The target is the sulfur carrier protein ThiS from Pseudomonadota.

Target sequence: MRIQVNGRPREVTATTLQALLRELGYDDQKVGTALNQEFVRDKDRDSTPLQEGDAVEIVTPRQGG

Starting minibinder sequence: SREELVEALMEYIEKGAEEVRSPEDAEEFVEALKRKVKGDEELEAVADEALEEASKRAAGKSPEEFRKIFETLLLAYFELAESEEQ

Predicted starting complex, target first:
Amino acid sequence: MRIQVNGRPREVTATTLQALLRELGYDDQKVGTALNQEFVRDKDRDSTPLQEGDAVEIVTPRQGG
Amino acid sequence: SREELVEALMEYIEKGAEEVRSPEDAEEFVEALKRKVKGDEELEAVADEALEEASKRAAGKSPEEFRKIFETLLLAYFELAESEEQ
Repeated sequence: MRIQVNGRPREVTATTLQALLRELGYDDQKVGTALNQEFVRDKDRDSTPLQEGDAVEIVTPRQGG
Repeated sequence: SREELVEALMEYIEKGAEEVRSPEDAEEFVEALKRKVKGDEELEAVADEALEEASKRAAGKSPEEFRKIFETLLLAYFELAESEEQ
């Protein structure tokens, strides 16, 4: 399945937003997510299906430098 | 409870950020949002940090892209702040 993650095309096998976070290695990091420009709460990610061509935004907290 | 406050703020953000089209609009929205958090300095800082980060990420992008970045960051930061209270 081809989707966009943070504006970059990516081939993934995940079928839900929560599974995507696991596949990308975010499952031990607190992040925010949006699907097709709509915010998806953490509690709703397991029930949010992904479709071919979806755009996912993964938001991490600002890290100081 | 703080959890109920954050839920209400997230709903407010989802509906209200639609009007945001510029950094100036975002500043006004954050000011209104800070009035709703009733002196919770942690949540006030969250709003300020989201605005700052959205301005950086959306530099040079369209007003619609700015709005979506701003809305997403606000919602994400408030959700993360709710989790930290645990």

All structures and binding outcomes described here are computed predictions, and none has been measured.

Step 1 makes the binder swaps M10L, E11L, L75H and E79D. On helix 1, M10 lies against target F39 and R41, and E11 grazes R41. On helix 4, L75 rests on target F39, while E79 touches target F39, R41 and D42, hydrogen bonds to the D42 backbone and forms a salt bridge with R45. The variant ranks far lower and is dropped. It has no reliably modelled pose, so no single swap can be blamed, though disturbing several partners of target F39 at once is a plausible cause.

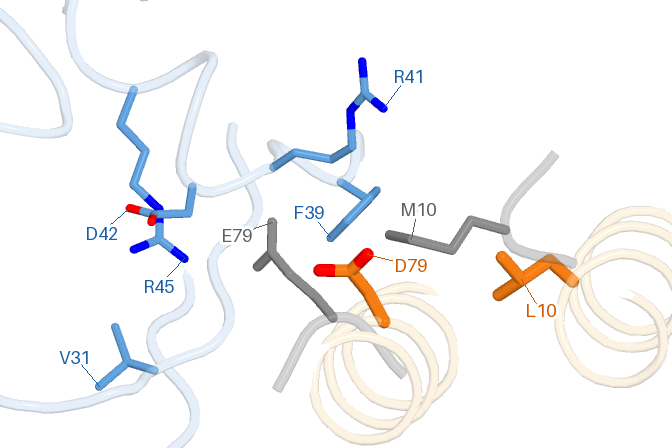
E79D and M10L near target V31, F39, R41, D42 and R45, with old side chains gray, new ones orange and target residues blue. Only one of the repeated predictions is pictured each time, with dashes for its possible hydrogen bonds; the text goes by what most predictions agree on, which may be fewer bonds.

Step 2 tries I69R, T72I and L80I on helix 4 of the starting design. I69 has no steady partner, T72 touches target A34, and L80 sits against target K30, V31 and P61. Predicted binding is stronger, making this the best design so far. R69 forms a salt bridge with target E57, I72 reaches target Q37 as well as A34, and I80 keeps the leucine's partners. The charge pair or the extra nonpolar surface at binder position 72 may help, but their effects are not separated.

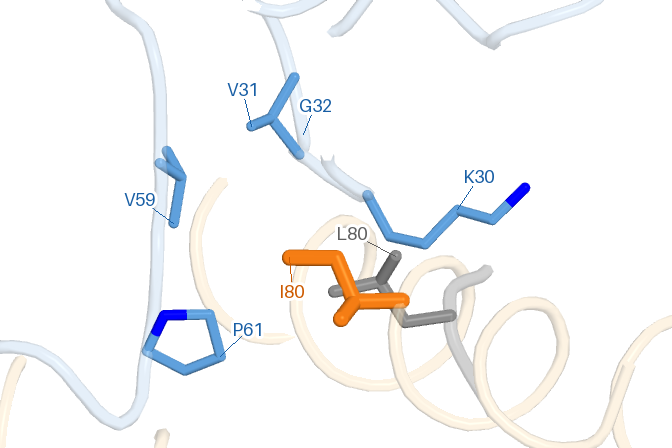
L80I with target K30, V31, G32, V59 and P61.

Step 3 combines E11N, R57Y, L75G and E84G. Binder E11 and R57 only brush target R41 and E57, respectively, whereas L75 rests on target F39 and E84 on target K30. The set is predicted to be harmful and is not kept. N11, Y57 and G84 make no steady contact, G75 hardly reaches target F39, and binder Y77 loses target P61. The glycines probably cost packing surface and may also loosen helix 4.

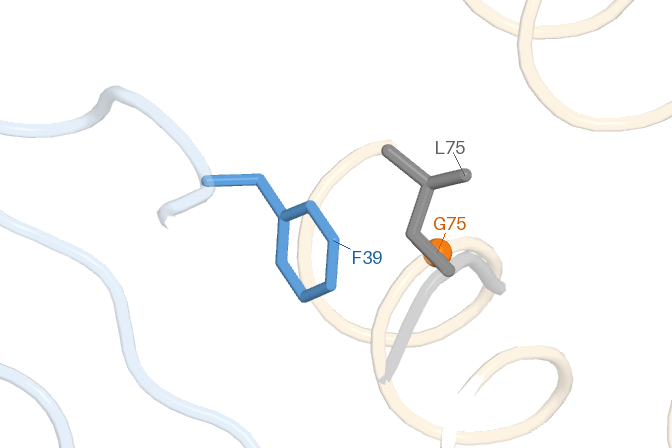
L75G beside target F39.

Step 4 brings in V37F, R57A and A76S. V37 is a loop residue without a target partner, R57 on helix 3 grazes target E57, and A76 touches target V59. The variant ranks about level with the best design so far, which stays in place. F37 and A57 have no lasting contacts, and S76 still meets target V59. Serine appears small enough to fit where alanine does.

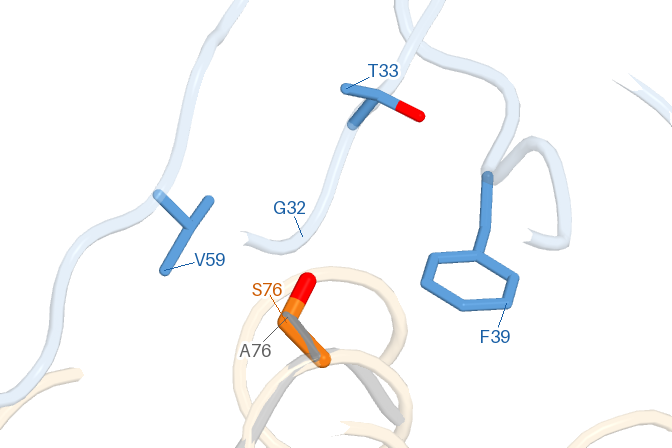
A76S among target G32, T33, F39 and V59.

Step 5 changes helix 4 with A76F, E79A and I80A. A76 faces target V59, E79 engages target F39, R41, D42 and R45, and I80 covers target K30, V31 and P61. Predicted binding is far weaker, and the swaps are discarded. No dependable complex emerges. A phenyl ring may crowd position 76, while the alanines remove a carboxylate and a nonpolar contact surface, and any of these could matter.

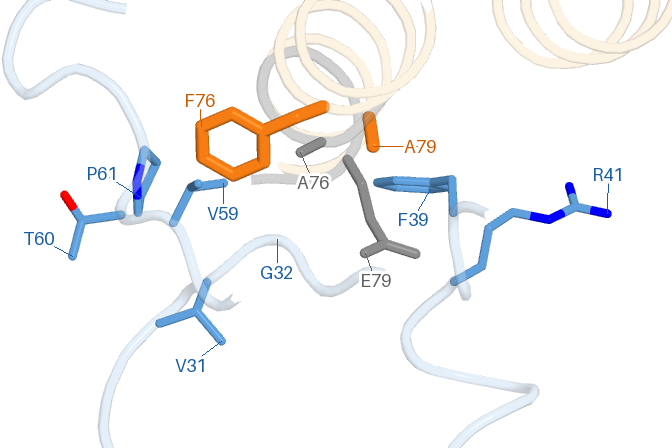
A76F and E79A with target V31, G32, F39, R41, V59, T60 and P61.

Step 6 applies I72M, Y77W and E79D. I72 touches target A34 and Q37, Y77 lies on target V59 and P61, and E79 holds its contacts around target D42. The result is inferior by the score and is set aside. M72 reaches target A34, F39, E57 and V59, but W77 keeps only P61. D79 retains the hydrogen bond and salt bridge but no longer packs against target D42. Binder A76 also loses target V59, and S83 loses target K30, suggesting that the altered side chains seat helix 4 less well.

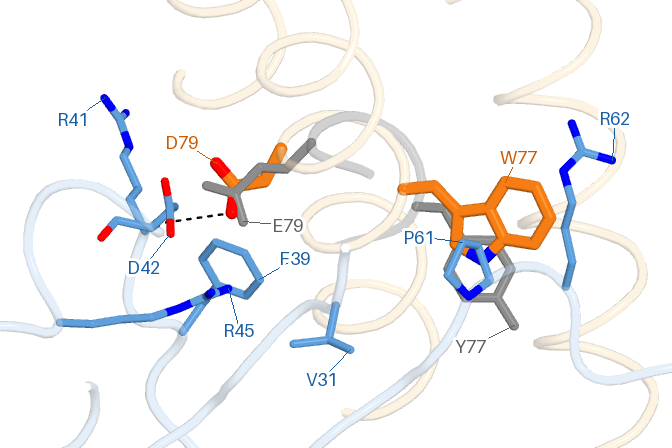
E79D and Y77W with target V31, F39, R41, D42, R45, P61 and R62.

Step 7 tests L75V, Y77R and E84Q. L75 contacts target F39, Y77 target V59 and P61, and E84 target K30. This design ranks lower and is not carried forward. V75 stays on target F39, R77 trades the ring's packing for a hydrogen bond to the target T60 backbone, and Q84 only skims target P61. Although binder I80 picks up target V59, losing aromatic cover over that nonpolar patch is a likely cost.

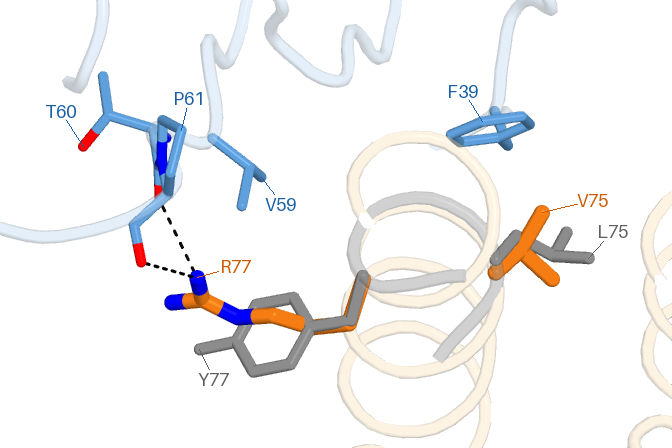
Y77R and L75V near target F39, V59, T60 and P61.

Step 8 groups M10V, I72M, Y77Q and E84R. On the target, M10 touches F39 and R41, I72 touches A34 and Q37, Y77 touches V59 and P61, and E84 touches K30. Predicted binding weakens, so the best design so far stands. V10 has no steady contact, and binder E7 loses its salt bridge to target R41. M72 meets target A34 and E57, Q77 meets target V59 and bonds to the T60 backbone, and R84 grazes target P61. New packing by binder E49 and I80 apparently cannot offset the losses.

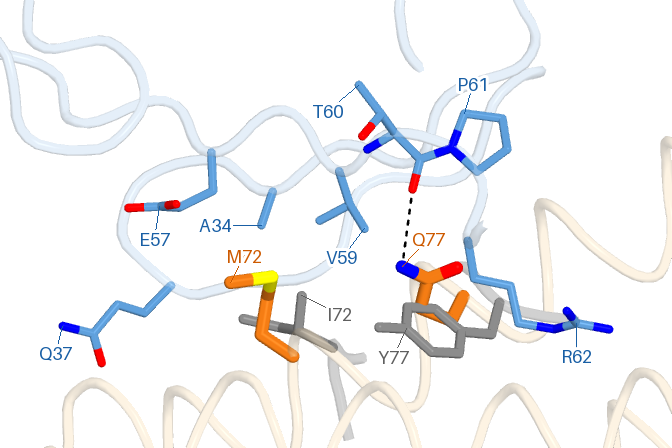
I72M and Y77Q with target A34, Q37, E57, V59, T60, P61 and R62.

Step 9 introduces L75A, A76L and I80D. L75 rests on target F39, A76 on target V59, and I80 on target K30, V31 and P61. The combination is predicted to be very harmful and is dropped. Its placement on the target is too uncertain to read contacts from. Lost packing at binder position 75, crowding at 76 and a charge at the largely nonpolar site of 80 are all possible causes.

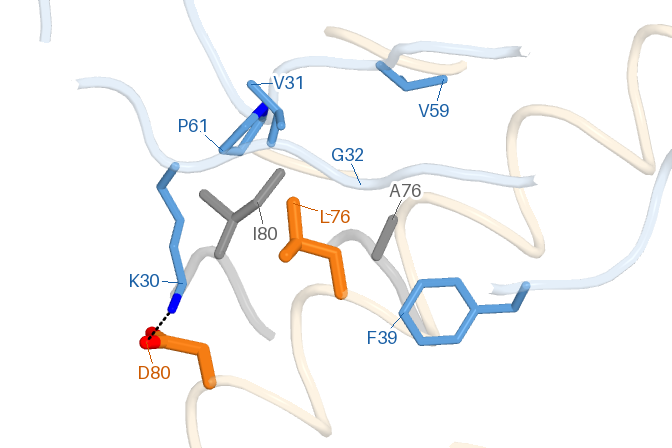
A76L and I80D with target K30, V31, G32, F39, V59 and P61.

Step 10 makes the swaps Y77L, E79V and I80Y. Y77 and I80 share target P61, alongside V59 for the former and K30 and V31 for the latter, while E79 bonds to target D42 and R45. The variant is far inferior by the score and is not kept. The prediction settles on no trustworthy pose. Valine cannot supply the glutamate's polar bonds, and tyrosine may be too bulky at position 80.

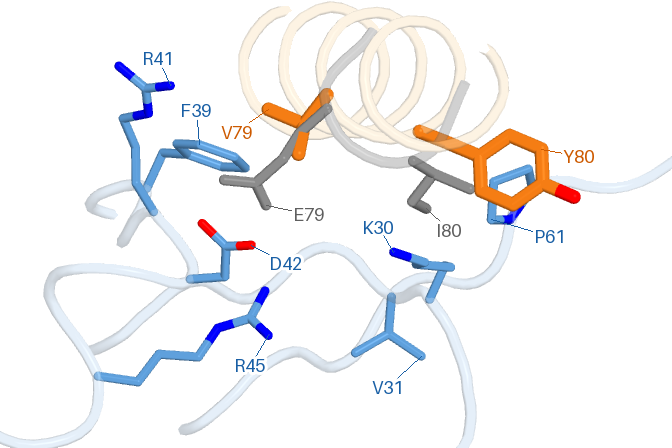
E79V and I80Y with target K30, V31, F39, R41, D42, R45 and P61.

Step 11 tries V46M, E71K, A76S and S83L. V46 on helix 3 and E71 on helix 4 lack steady partners, A76 touches target V59, and S83 touches target K30. The variant ranks higher and becomes the best design so far. L83 spans target K30 and D42, and binder E79 gains a salt bridge with target R41. S76 keeps target V59, while M46 and K71 make no steady contact. The leucine's greater reach is a plausible contributor, though it is not tested alone.

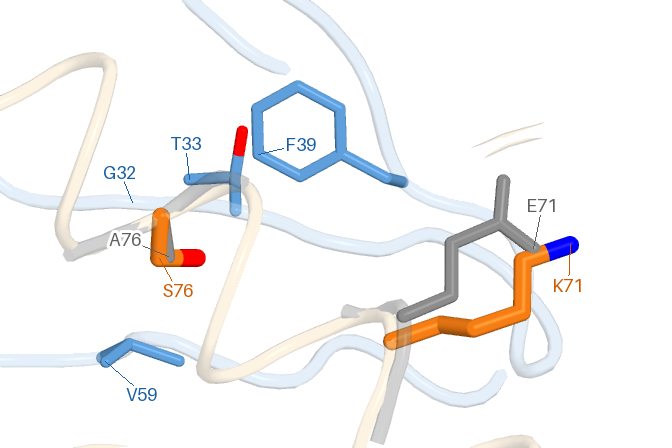
A76S and E71K, shown with target G32, T33, F39 and V59.

Step 12 pairs R69L with L75K. R69 forms the salt bridge to target E57, and L75 lies on target F39. The pair is predicted to be harmless but brings no gain, and it is not adopted. L69 loses the bridge, while K75 still leans on target F39, presumably through its hydrocarbon stem. Unless the swaps offset each other, that bridge seems to contribute little.

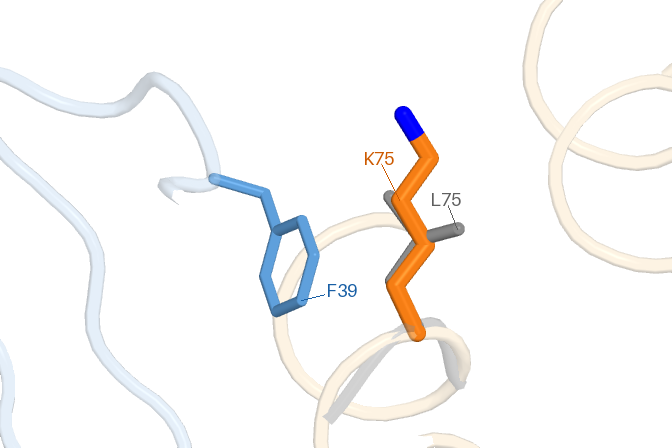
L75K against target F39.

Step 13 applies E7Q and I80D. E7 pairs with target R41, and I80 covers target K30, V31 and P61. Predicted binding is weaker, and neither swap stays. Q7 has no steady partner, and D80 forms a salt bridge with target K30 but leaves V31 and P61. The binder shifts, finding contacts with target G32, E57 and T60, while its S76 and Y77 come off target V59 and I72 leaves target Q37. The new charge pairs seem a poor substitute for the earlier fit.

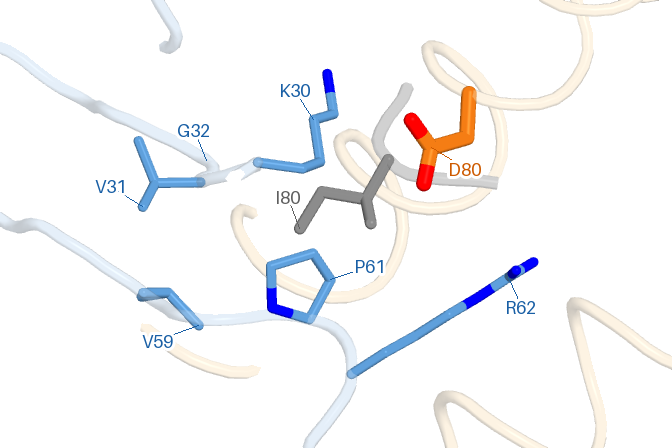
I80D with target K30, V31, G32, V59, P61 and R62.

Step 14 tests E79Y and L83I. E79 touches target F39, bridges to R41 and R45, and bonds to the D42 backbone, while L83 touches target K30 and D42. The design ranks lower and is set aside. Y79 contacts target V31 and hydrogen bonds to D42, and I83 keeps only target K30. Binder M10 also loses target R41, and E84 loses target K30. The missing negative charge beside two target arginines is a likely cause.

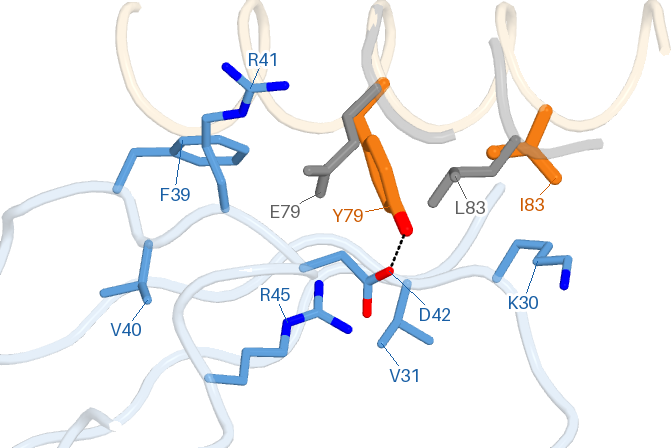
E79Y and L83I with target K30, V31, F39, V40, R41, D42 and R45.

Step 15 combines V37N in a loop with S55K on helix 3. Neither old residue has a steady target contact. The result is superior by the score and takes over as the best design so far. N37 and K55 have no steady contact either, but binder E49 now lies against target R62 and forms a salt bridge with it. An indirect effect on helix 3 is possible, as the swapped residues' own contacts do not explain the gain.

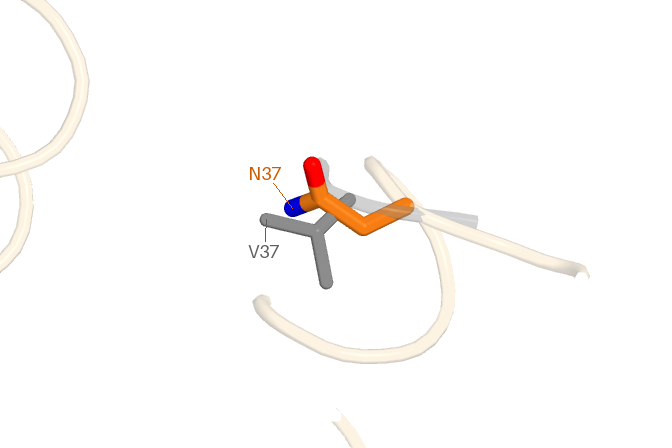
V37N, with no target residue near enough to be drawn.

Step 16 introduces K56R, E65Q and L73Y. K56 has no steady partner, E65 hydrogen bonds to target Q37, and L73 brushes target V59. Together the swaps are predicted to be harmful, and they are dropped. R56 stays unengaged, Q65 keeps the hydrogen bond, and Y73 rests on target V59 and bonds to E57. Binder E82 gains a salt bridge to target R41, but E49 loses its bridge to target R62. That loss may matter, though the contacts give no clear explanation.

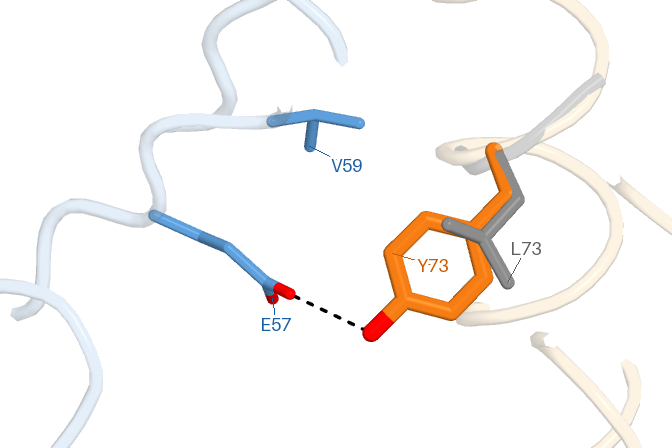
L73Y beside target E57 and V59.

Step 17 makes the swaps S76A and Y77Q. Both old residues touch target V59, and Y77 now also lies against target R62. The variant is inferior by the score and is not kept. A76 holds the contact with target V59, whereas Q77 only skims V59 and T60. Since alanine and serine look similar in step 4, the missing ring is the likelier cause.

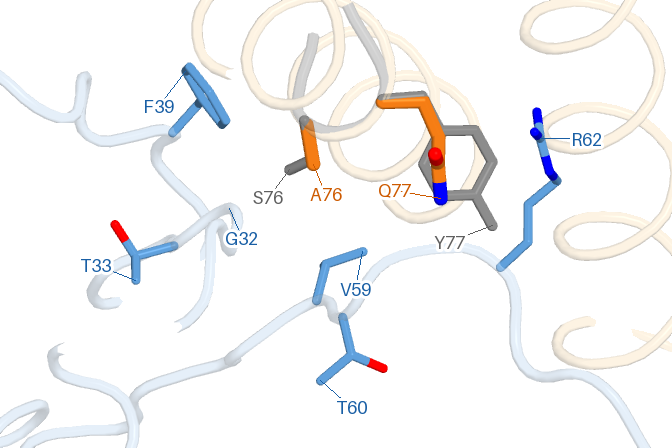
Y77Q and S76A with target G32, T33, F39, V59, T60 and R62.

Step 18 tries E7D, M10G, Y77F and E79F. E7 pairs with target R41, M10 touches target F39 and R41, Y77 covers target V59 and R62, and E79 bonds to target R41, D42 and R45. Predicted binding is weaker, leaving the best design so far unchanged. D7 keeps its salt bridge, G10 has no steady contact, and F77 retains only target V59. F79 lies on target F39 and R41 without any polar bonds. The losses at binder positions 10 and 79 probably both contribute.

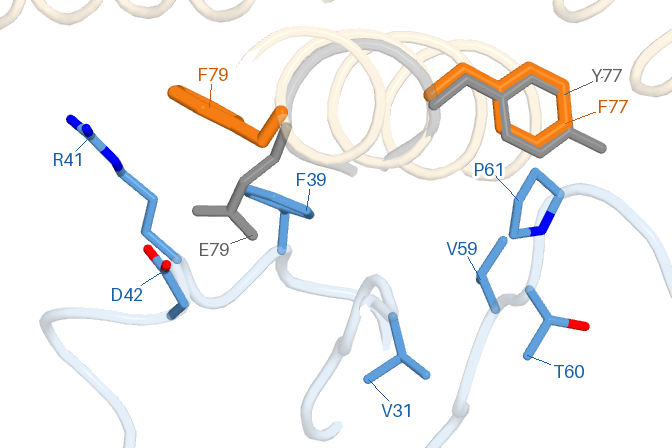
E79F and Y77F with target V31, F39, R41, D42, V59, T60 and P61.

The overall best design comes from step 15 and carries V37N, V46M, S55K, I69R, E71K, T72I, A76S, L80I and S83L. It ranks far higher than the start, and its interface is predicted with confidence.

Final sequence: SREELVEALMEYIEKGAEEVRSPEDAEEFVEALKRKNKGDEELEAMADEALEEAKKRAAGKSPEEFRKRFKILLLSYFEIAELEEQ

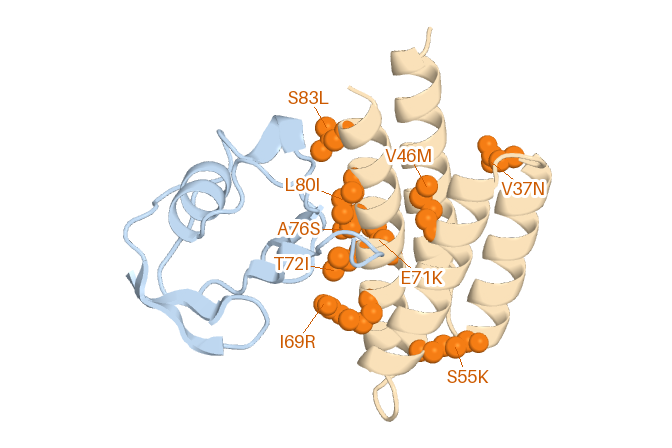
The whole final complex, with the target pale blue, the binder pale orange and side chains that differ from the start as orange spheres.

Against ThiS, the predictions favor an interface carried by binder helix 4. They favor glutamate at position 79, where it lies on target F39, pairs with R41 and R45, and bonds to the D42 backbone. Every variant replacing it ranks lower, even with aspartate, although each also carries other swaps. Binder E7, M10 and a side chain with a long hydrocarbon portion at 75 complete the cover of target F39 and R41.

Along the same helix, the preferred designs have isoleucine at 72 against target A34 and Q37, a small residue at 76 and tyrosine at 77 over target V59, isoleucine at 80 against target K30, V31 and P61, and leucine at 83 against target K30 and D42. At the edge, binder E42, M46 and E49 engage target R62 in the final model, while the salt bridge from binder R69 to target E57 looks optional.

With the caution that all swaps come in groups, the predictions argue against bulk at binder position 76, aspartate at 80, replacing Y77 or E79, and cutting M10 or L75 back to small residues. They also suggest that an added hydrogen bond or salt bridge seldom pays when nonpolar packing is lost with it.